Editing a minibinder against an SprT-like domain-containing protein

The target is an SprT-like domain-containing protein, or possibly one domain of it: MSSEGNEGGEPQIPDGLMEELSKELQGEDAPFANSMERDLELKWLDDGESRLGYTRFECDHNEIYRRRRLGVPPGPVTIALNRILRDDPALFRHTLAHELLHAAGLLDHDDLHARIVSKVAPAPKLRDSPVLMRLREQVLEGLPEGQWICGKCGHAWERRRVTRPTRCPKCASRFEAK

The starting binder: MDEDVKELVRRLLKNESGVDKIVIKRDSDGVTVTAIRKDKLFRPSYRLDYDDDGNVKRLEIDLYFPSFLDQ

In silico complex, binder last:
């Protein structure tokens, strides 16, 4: 009867990822990088969670920014990742790298954070990501307006994509959204 | 809006490009401040957790996808 596993183990950092991130952080303003492996806990988010992931510090925002400024270790850090990422190794790696950089002290999504994530663990393209495809479908199902309407001929058709179409499927004129 | 929330709003507006609006949601345990960006699927946010006395005890840096924020 036990056809399901209760849960897999905790998420694991892929081989090489920490080394690649550490290499890119050399000489950068990431004061927690040297201590983060020691104080880091990884876990899965509960089912039904809407976040892809988070990095949690056990002190308030003012204190964590003070510690960053002074080069003092942040204390315990938890990274939690959405279980849906088990279905998409590339998105898992991307998301985990994103959160590890926060744990290293890149507390904002500035140019440095973005550059390192893109170099070390680029996000997969939508067509190559089963998780991003699934998330996109959820967004499309939740939209209150399910139709496009051509401004030239008035033809209406079902909205199947988040992005708007280039041309009307009936009259072929360039689509102009209202 | 309290000083802690104002600071997080300032950080999101300073550091995120293309912010269309800021969403602030409170629950019994804390507050979440999220930047909605034009044409971006994922939305960065900060979360503050409060203790029983109403003091901030934790900071989370979150990444959301839009399934519930677009309502």

Nothing here is measured in a lab: every structure and every outcome is a computed prediction.

1. With the starting binder as the template (the best design so far), is R11K/L59A/I61E/F65Y predicted to be affinity-enhancing, affinity-reducing, or neutral? Result: Strongly affinity-reducing in the prediction. The candidate cannot be placed reliably on the target. In the template, L59 and I61 lie on the binder's fourth strand, which pairs with the target's backbone, and rest against target H61 and H102/L107 respectively. Helix residue R11 forms a salt bridge with target D108, and loop residue F65 meets target L52 and L135. Burying a charge at 61 may be especially costly, but no edit is tested alone.

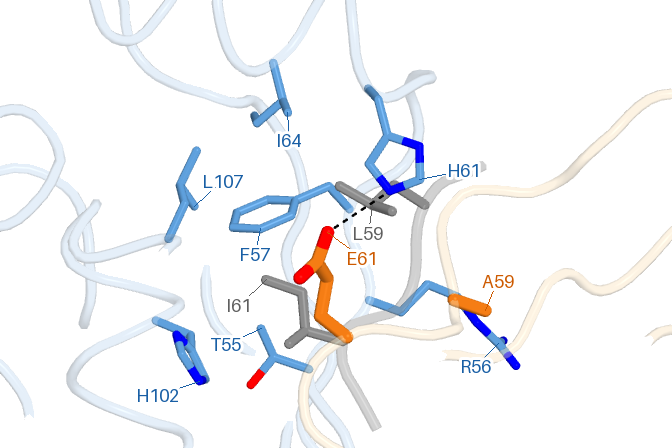
I61E and L59A near target F57, H61, H102 and L107, with old side chains gray, new ones orange and target residues blue. Each close-up shows one of several predicted models, with close polar atoms joined by dashes; the discussion ignores those that don't recur across predictions.

2. What does N15F do to the modelled strength of the complex? Result: Strengthens it. On the binder's first helix, N15 touches only target D108, whereas phenylalanine also reaches D110. The ring probably helps by covering more of this target loop in the current pose. The candidate becomes the template.

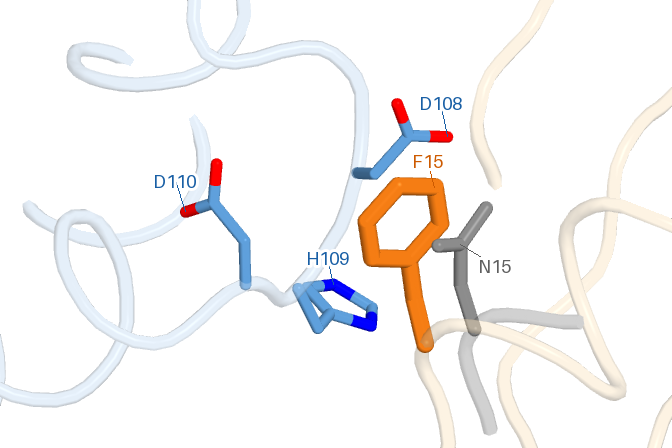
N15F beside target D108, H109 and D110.

3. Which label fits the prediction for D62P/L69F: beneficial, detrimental, or neutral? Result: Beneficial. Binder position 62, on the fourth strand, lies against target R51 as either residue, and loop position 69 has no lasting target contact before or after. The contacts do not explain the gain, although proline might stiffen the backbone usefully. Both edits enter the template.

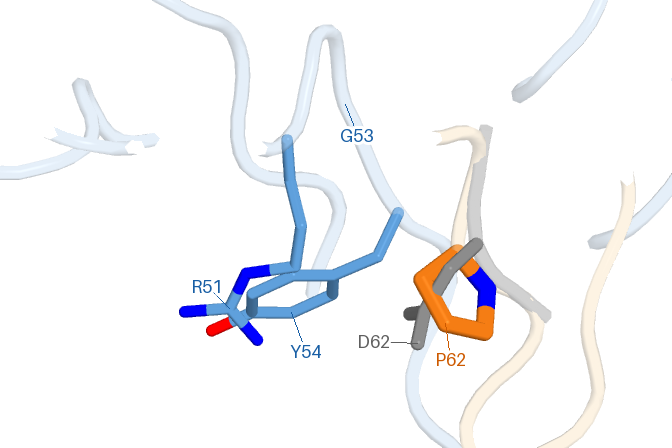
D62P near target R51, G53 and Y54.

4. Does Y64N make the predicted binder–target association less stable? Result: Yes, it is predicted to become less stable. Just past the fourth strand, binder Y64 leans on target S50 and R51, which the shorter asparagine only grazes. Binder E60 also loses touch with target Y54. A broad ring seems to suit the long, flat-tipped arginine better than a small amide does, and Y64 stays.

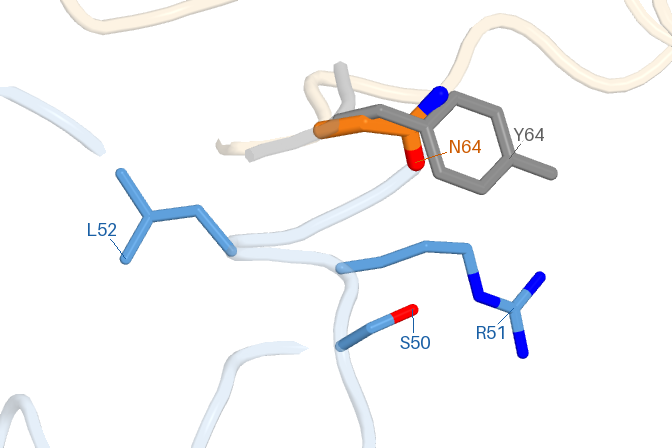
Y64N next to target S50, R51 and L52.

5. Would you class L8I/S17K as affinity-enhancing, affinity-reducing, or neutral in the model? Result: Neutral, as modelled. Neither binder position 8, in the first helix, nor 17, in a loop, keeps hold of the target with either side chain, which probably explains the tolerance. The template is unchanged.

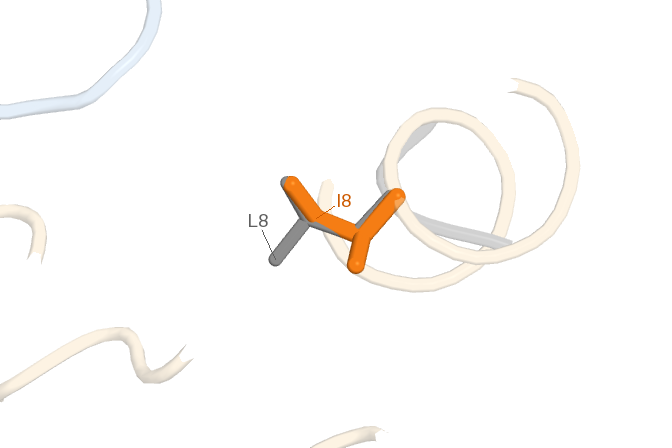
L8I, with no target residue close enough to be drawn.

6. How does L59M/I61L affect the computed strength of the complex? Result: Weakens it greatly. Binder L59 makes backbone hydrogen bonds with target F57 and C59, but methionine loses the bond to C59 and the side-chain contact with F57, while still touching H61. Leucine at binder 61 keeps the contacts with target T55, H102 and L107 and adds F57. Both edits remain hydrophobic, so the loss suggests that strand pairing here depends on side-chain shape. Neither is kept, and the blame cannot be divided.

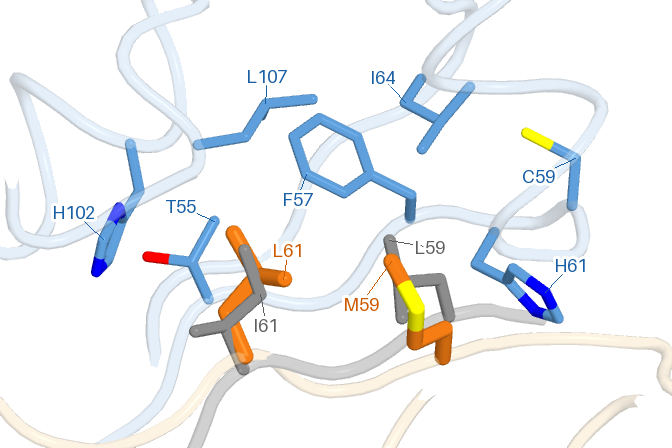
I61L and L59M among target T55, F57, C59, H61, H102 and L107.

7. Is Y46V/L48N expected to be beneficial, detrimental, or neutral? Result: Highly detrimental in the prediction. On the binder's third strand, Y46 hydrogen-bonds to target D108, which valine, short and lacking a hydroxyl, cannot do. Binder L48 sits against target H61, while asparagine hardly reaches it, and binder D4 loses its hold on H61 too. Loosening two anchors at once is the likely cost. The template stands.

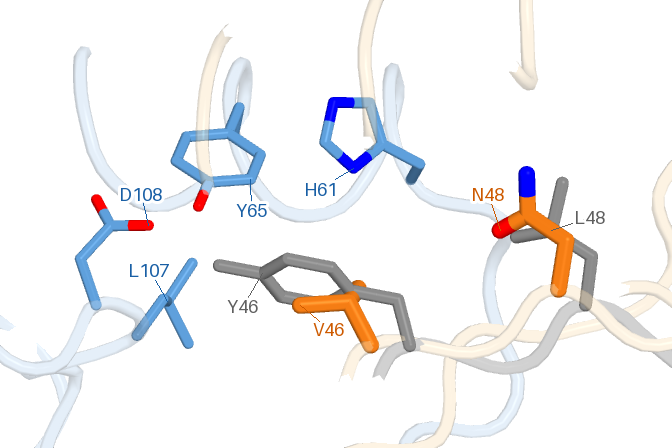
Y46V and L48N facing target H61, Y65, L107 and D108.

8. Is the modelled association less stable with E16V/F42H/L48K/Y64T? Result: Yes, it is predicted to be far less stable. No dependable bound arrangement emerges. In the template, loop residue E16 hydrogen-bonds to target H109, F42 nestles against target L52, L132 and L135, L48 meets target H61, and Y64 covers target S50 and R51. Putting polar or charged side chains in place of F42, L48 and Y64 plausibly removes too much packing, though the individual effects are unknown. All four edits are dropped.

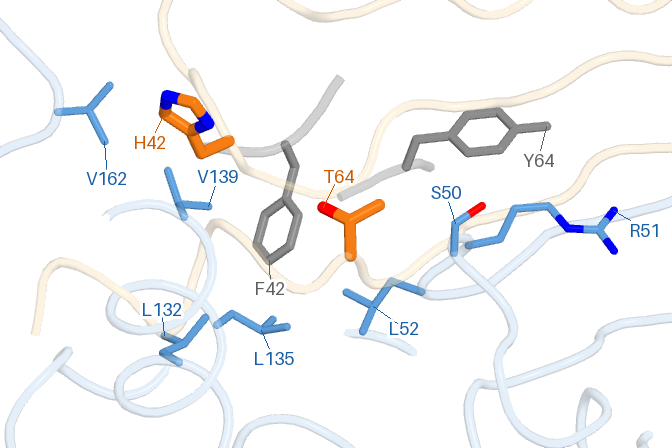
F42H and Y64T, with the variant laid onto the earlier design's pose, near target S50, R51, L52, L132 and L135.

9. Does F42Y/L48A come out as affinity-enhancing, affinity-reducing, or neutral in the prediction? Result: Affinity-reducing, as computed. Tyrosine at binder loop position 42 gives up the three target leucines that phenylalanine touches, perhaps because its hydroxyl suits that oily patch poorly. Alanine at binder 48 no longer reaches target H61. Binder E7 and L8 now touch that histidine, but apparently do not compensate. F42 and L48 remain.

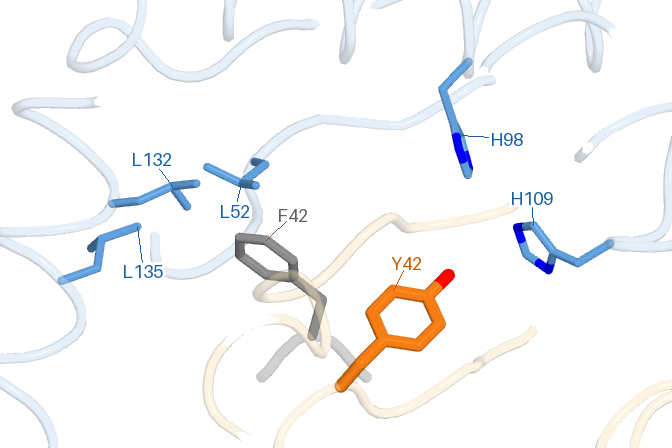
F42Y with target L52, H98, H109, L132 and L135.

10. What does E16V/N55K/L59F/F68S do to the predicted strength of the complex? Result: Strengthens it. Binder F59 preserves the backbone bonds to target F57 and C59, and its larger ring extends the packing from F57 and H61 to I64 and Y65. In the binder's loops, V16 loses the hydrogen bond to target H109, position 55 stays clear of the target, and S68 brushes target H94 and A123. The pose also shifts: binder M1 and V9 reach target I149, and L8 reaches target H61, while F15 leaves target D110. Fuller packing at 59 is an attractive explanation, but it is not isolated. All four edits pass into the template.

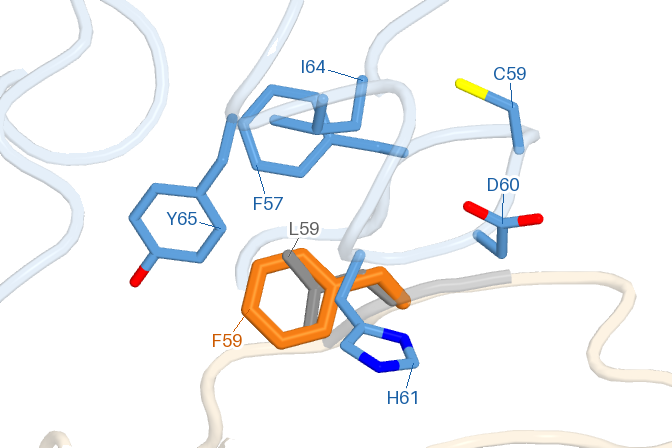
L59F, with the old binder laid onto the new pose, beside target F57, H61, I64 and Y65.

11. Which label does the model give E60Q: beneficial, detrimental, or neutral? Result: Neutral, by prediction. On the fourth strand, binder E60 forms salt bridges with target R51 and R56 and touches Y54. Uncharged glutamine hydrogen-bonds to R51 and still lies along R56, so the charge appears dispensable. The template keeps E60.

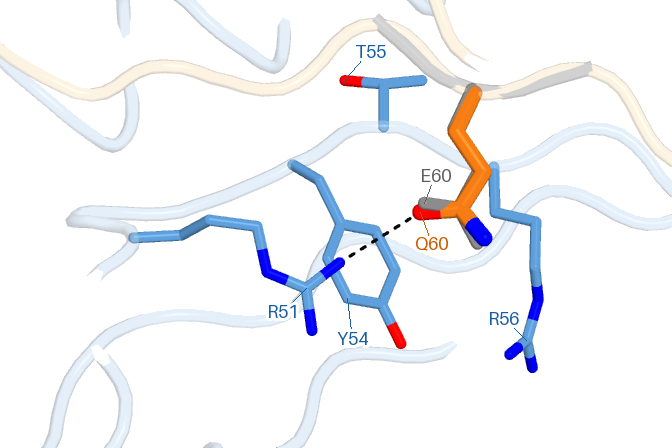
E60Q near target R51, Y54 and R56.

12. Does D4N/F15N make the computed association less stable? Result: No, predicted stability is about the same. In the first helix, binder N4 retains the aspartate's hydrogen bond and packing with target H61. Binder N15 touches target D108 and hydrogen-bonds to it. Since F15 no longer reaches target D110 in the shifted pose, its earlier advantage may have lapsed. The template is retained.

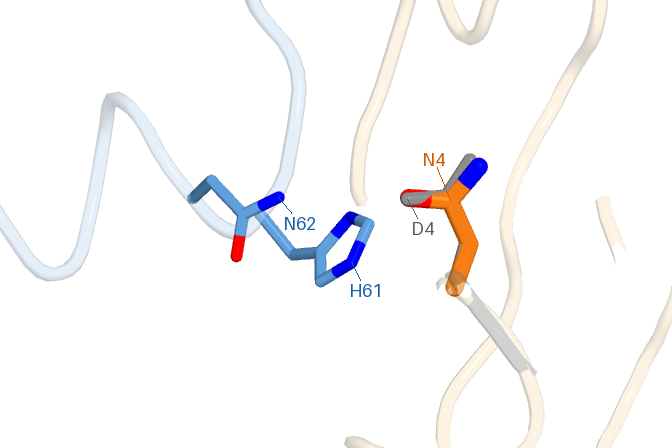
D4N beside target H61 and N62.

13. Is E60Y predicted to be affinity-enhancing, affinity-reducing, or neutral toward the target? Result: Neutral in the model. Tyrosine at binder 60 forfeits both salt bridges but still rests on target Y54 and R56. As with glutamine, a side chain long enough to lie along R56 seems sufficient. The edit is not adopted.

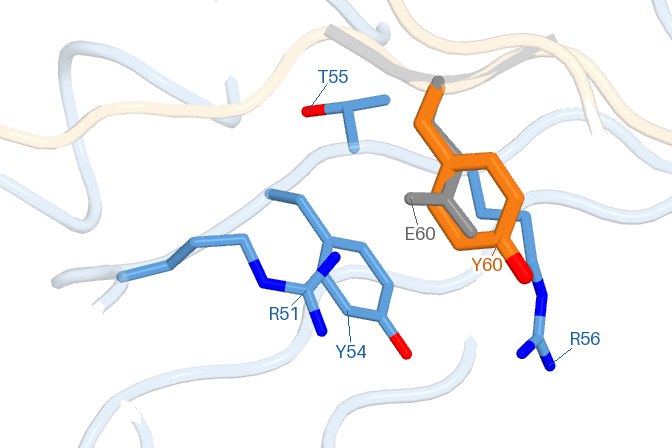
E60Y alongside target R51, Y54 and R56.

14. What effect does D4T have on the modelled strength of the complex? Result: Weakens it. Threonine at binder 4 still touches target H61 but misses the hydrogen bond that both aspartate and asparagine make, so that bond probably matters more than the charge. Farther away, binder D20 loses its hydrogen bonds to target G151 and E176, and binder K21 leaves target F175, which may contribute. D4 stays.

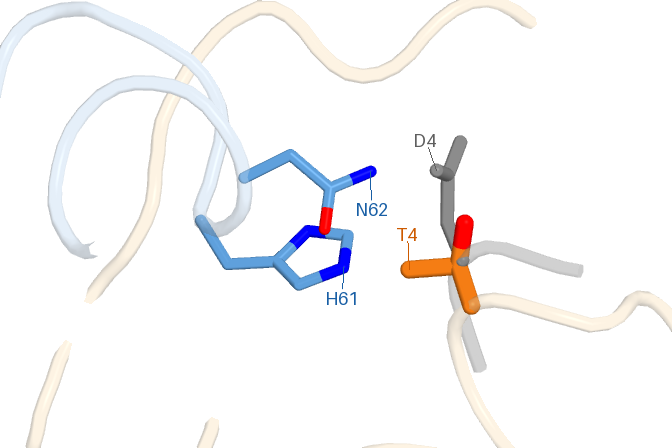
D4T next to target H61 and N62.

15. Is the prediction for D4E/F59L/E60D/P62M beneficial, detrimental, or neutral? Result: Detrimental, as predicted. Binder E4 loses target H61 and sits near the like-charged target D60. Binder L59 keeps its backbone bonds and touches target H61, but gives up packing with F57, I64 and Y65. Aspartate at binder 60 preserves both salt bridges, and methionine at 62 adds target Y54 to its contact with R51. The losses at 4 and 59 are the likeliest causes, though neither is isolated. The template holds.

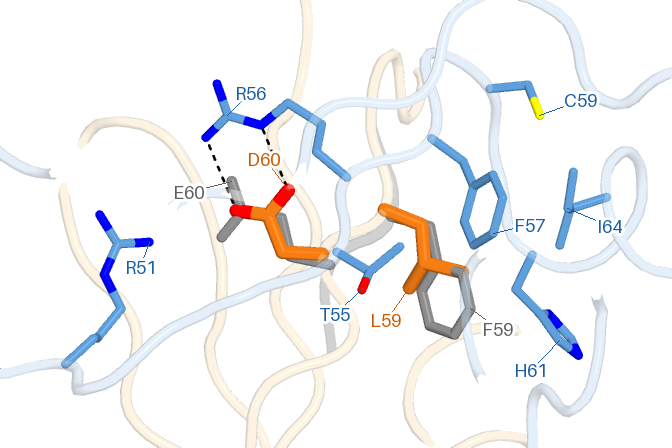
F59L and E60D near target R51, R56, F57, H61 and I64.

16. Does D49M leave the predicted association less stable? Result: No, computed stability is about the same. On the third strand, binder D49 only skims target R56, while methionine settles against it. Meanwhile binder R47 comes near the like-charged target R51, so small gains and losses may cancel. The template keeps D49.

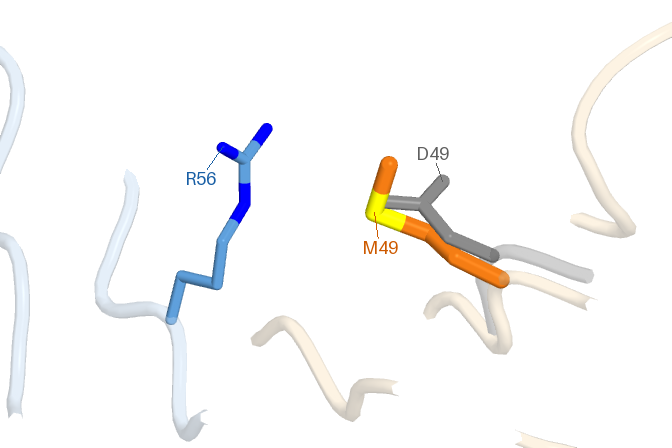
D49M beside target R56.

17. How does the model class K21R/L63Q: affinity-enhancing, affinity-reducing, or neutral? Result: Neutral for predicted affinity. Binder K21, on the first strand, lies against target W148 and F175, whereas arginine merely grazes W148. At the end of the fourth strand, binder Q63 loses side-chain packing with target L52, yet keeps H98 and the backbone bonds to L52 and G53. Those bonds, with new ones from binder S67 and S68 to target H98 and A123, may offset the losses. Neither edit is carried forward.

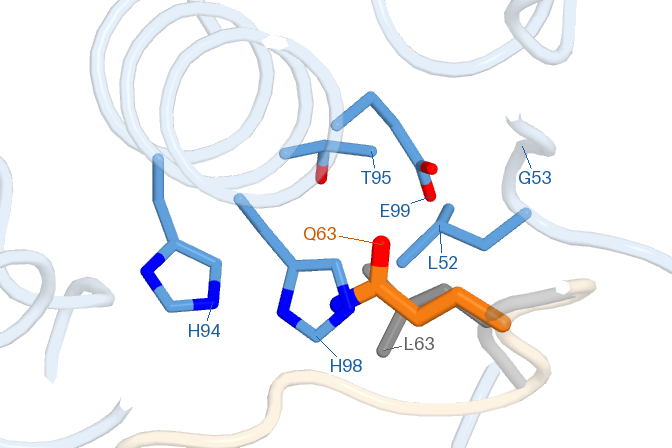
L63Q among target L52, G53, H94, T95 and H98.

18. What does L41Q do to the computed strength of the complex? Result: Nothing notable. Binder loop residue L41 touches target R136 and L140, and glutamine touches V139 on the same helix instead. This spot seems to accept a polar side chain that finds another resting place. The template is unchanged.

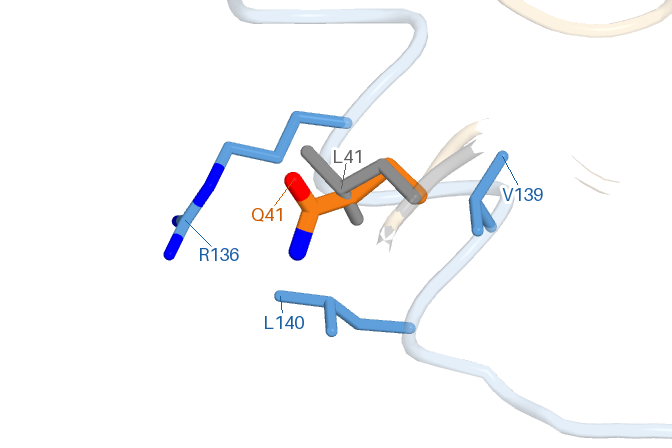
L41Q near target R136, V139 and L140.

The best design is candidate 10, which carries N15F/E16V/N55K/L59F/D62P/F68S/L69F and is predicted to bind far better than the starting binder, with a confidently modelled interface: MDEDVKELVRRLLKFVSGVDKIVIKRDSDGVTVTAIRKDKLFRPSYRLDYDDDGKVKRFEIPLYFPSSFDQ

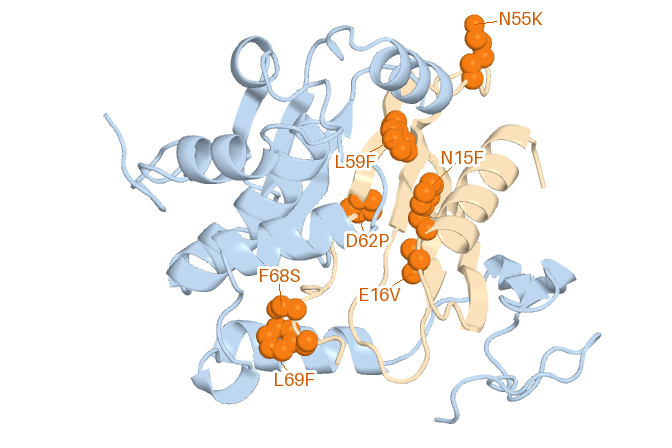
The whole final complex, with the target pale blue, the binder pale orange and side chains that differ from the start as orange spheres.

The predictions favor a binder whose fourth strand pairs with target L52–C59, with a large hydrophobic side chain at 59, preferably phenylalanine, and isoleucine at 61 against target H102 and L107. Around target H61, they favor aspartate or asparagine at binder 4 for a hydrogen bond and leucine at 48 for packing. They also favor Y46 bonding to target D108, the Y64 ring against target R51, and phenylalanine at 42, which meets target H98 and H109 in the final pose. The evidence for 42, 46, 48, 59 and 61 comes only from combined edits. In the final model, binder residues 20–24 also pair with target Q147–G151, and F65 covers target L132, L135 and V139.

Binder positions 21, 41, 49, 60 and 63 tolerate some change, as does 15 in the final pose, and the salt bridges at 60 appear optional. The predictions argue against losing the hydrogen bond at 4, shrinking 46, 48 or 64, putting polar groups at 42 or 61, and assuming that one hydrophobic side chain can stand in for another at 59 and 61.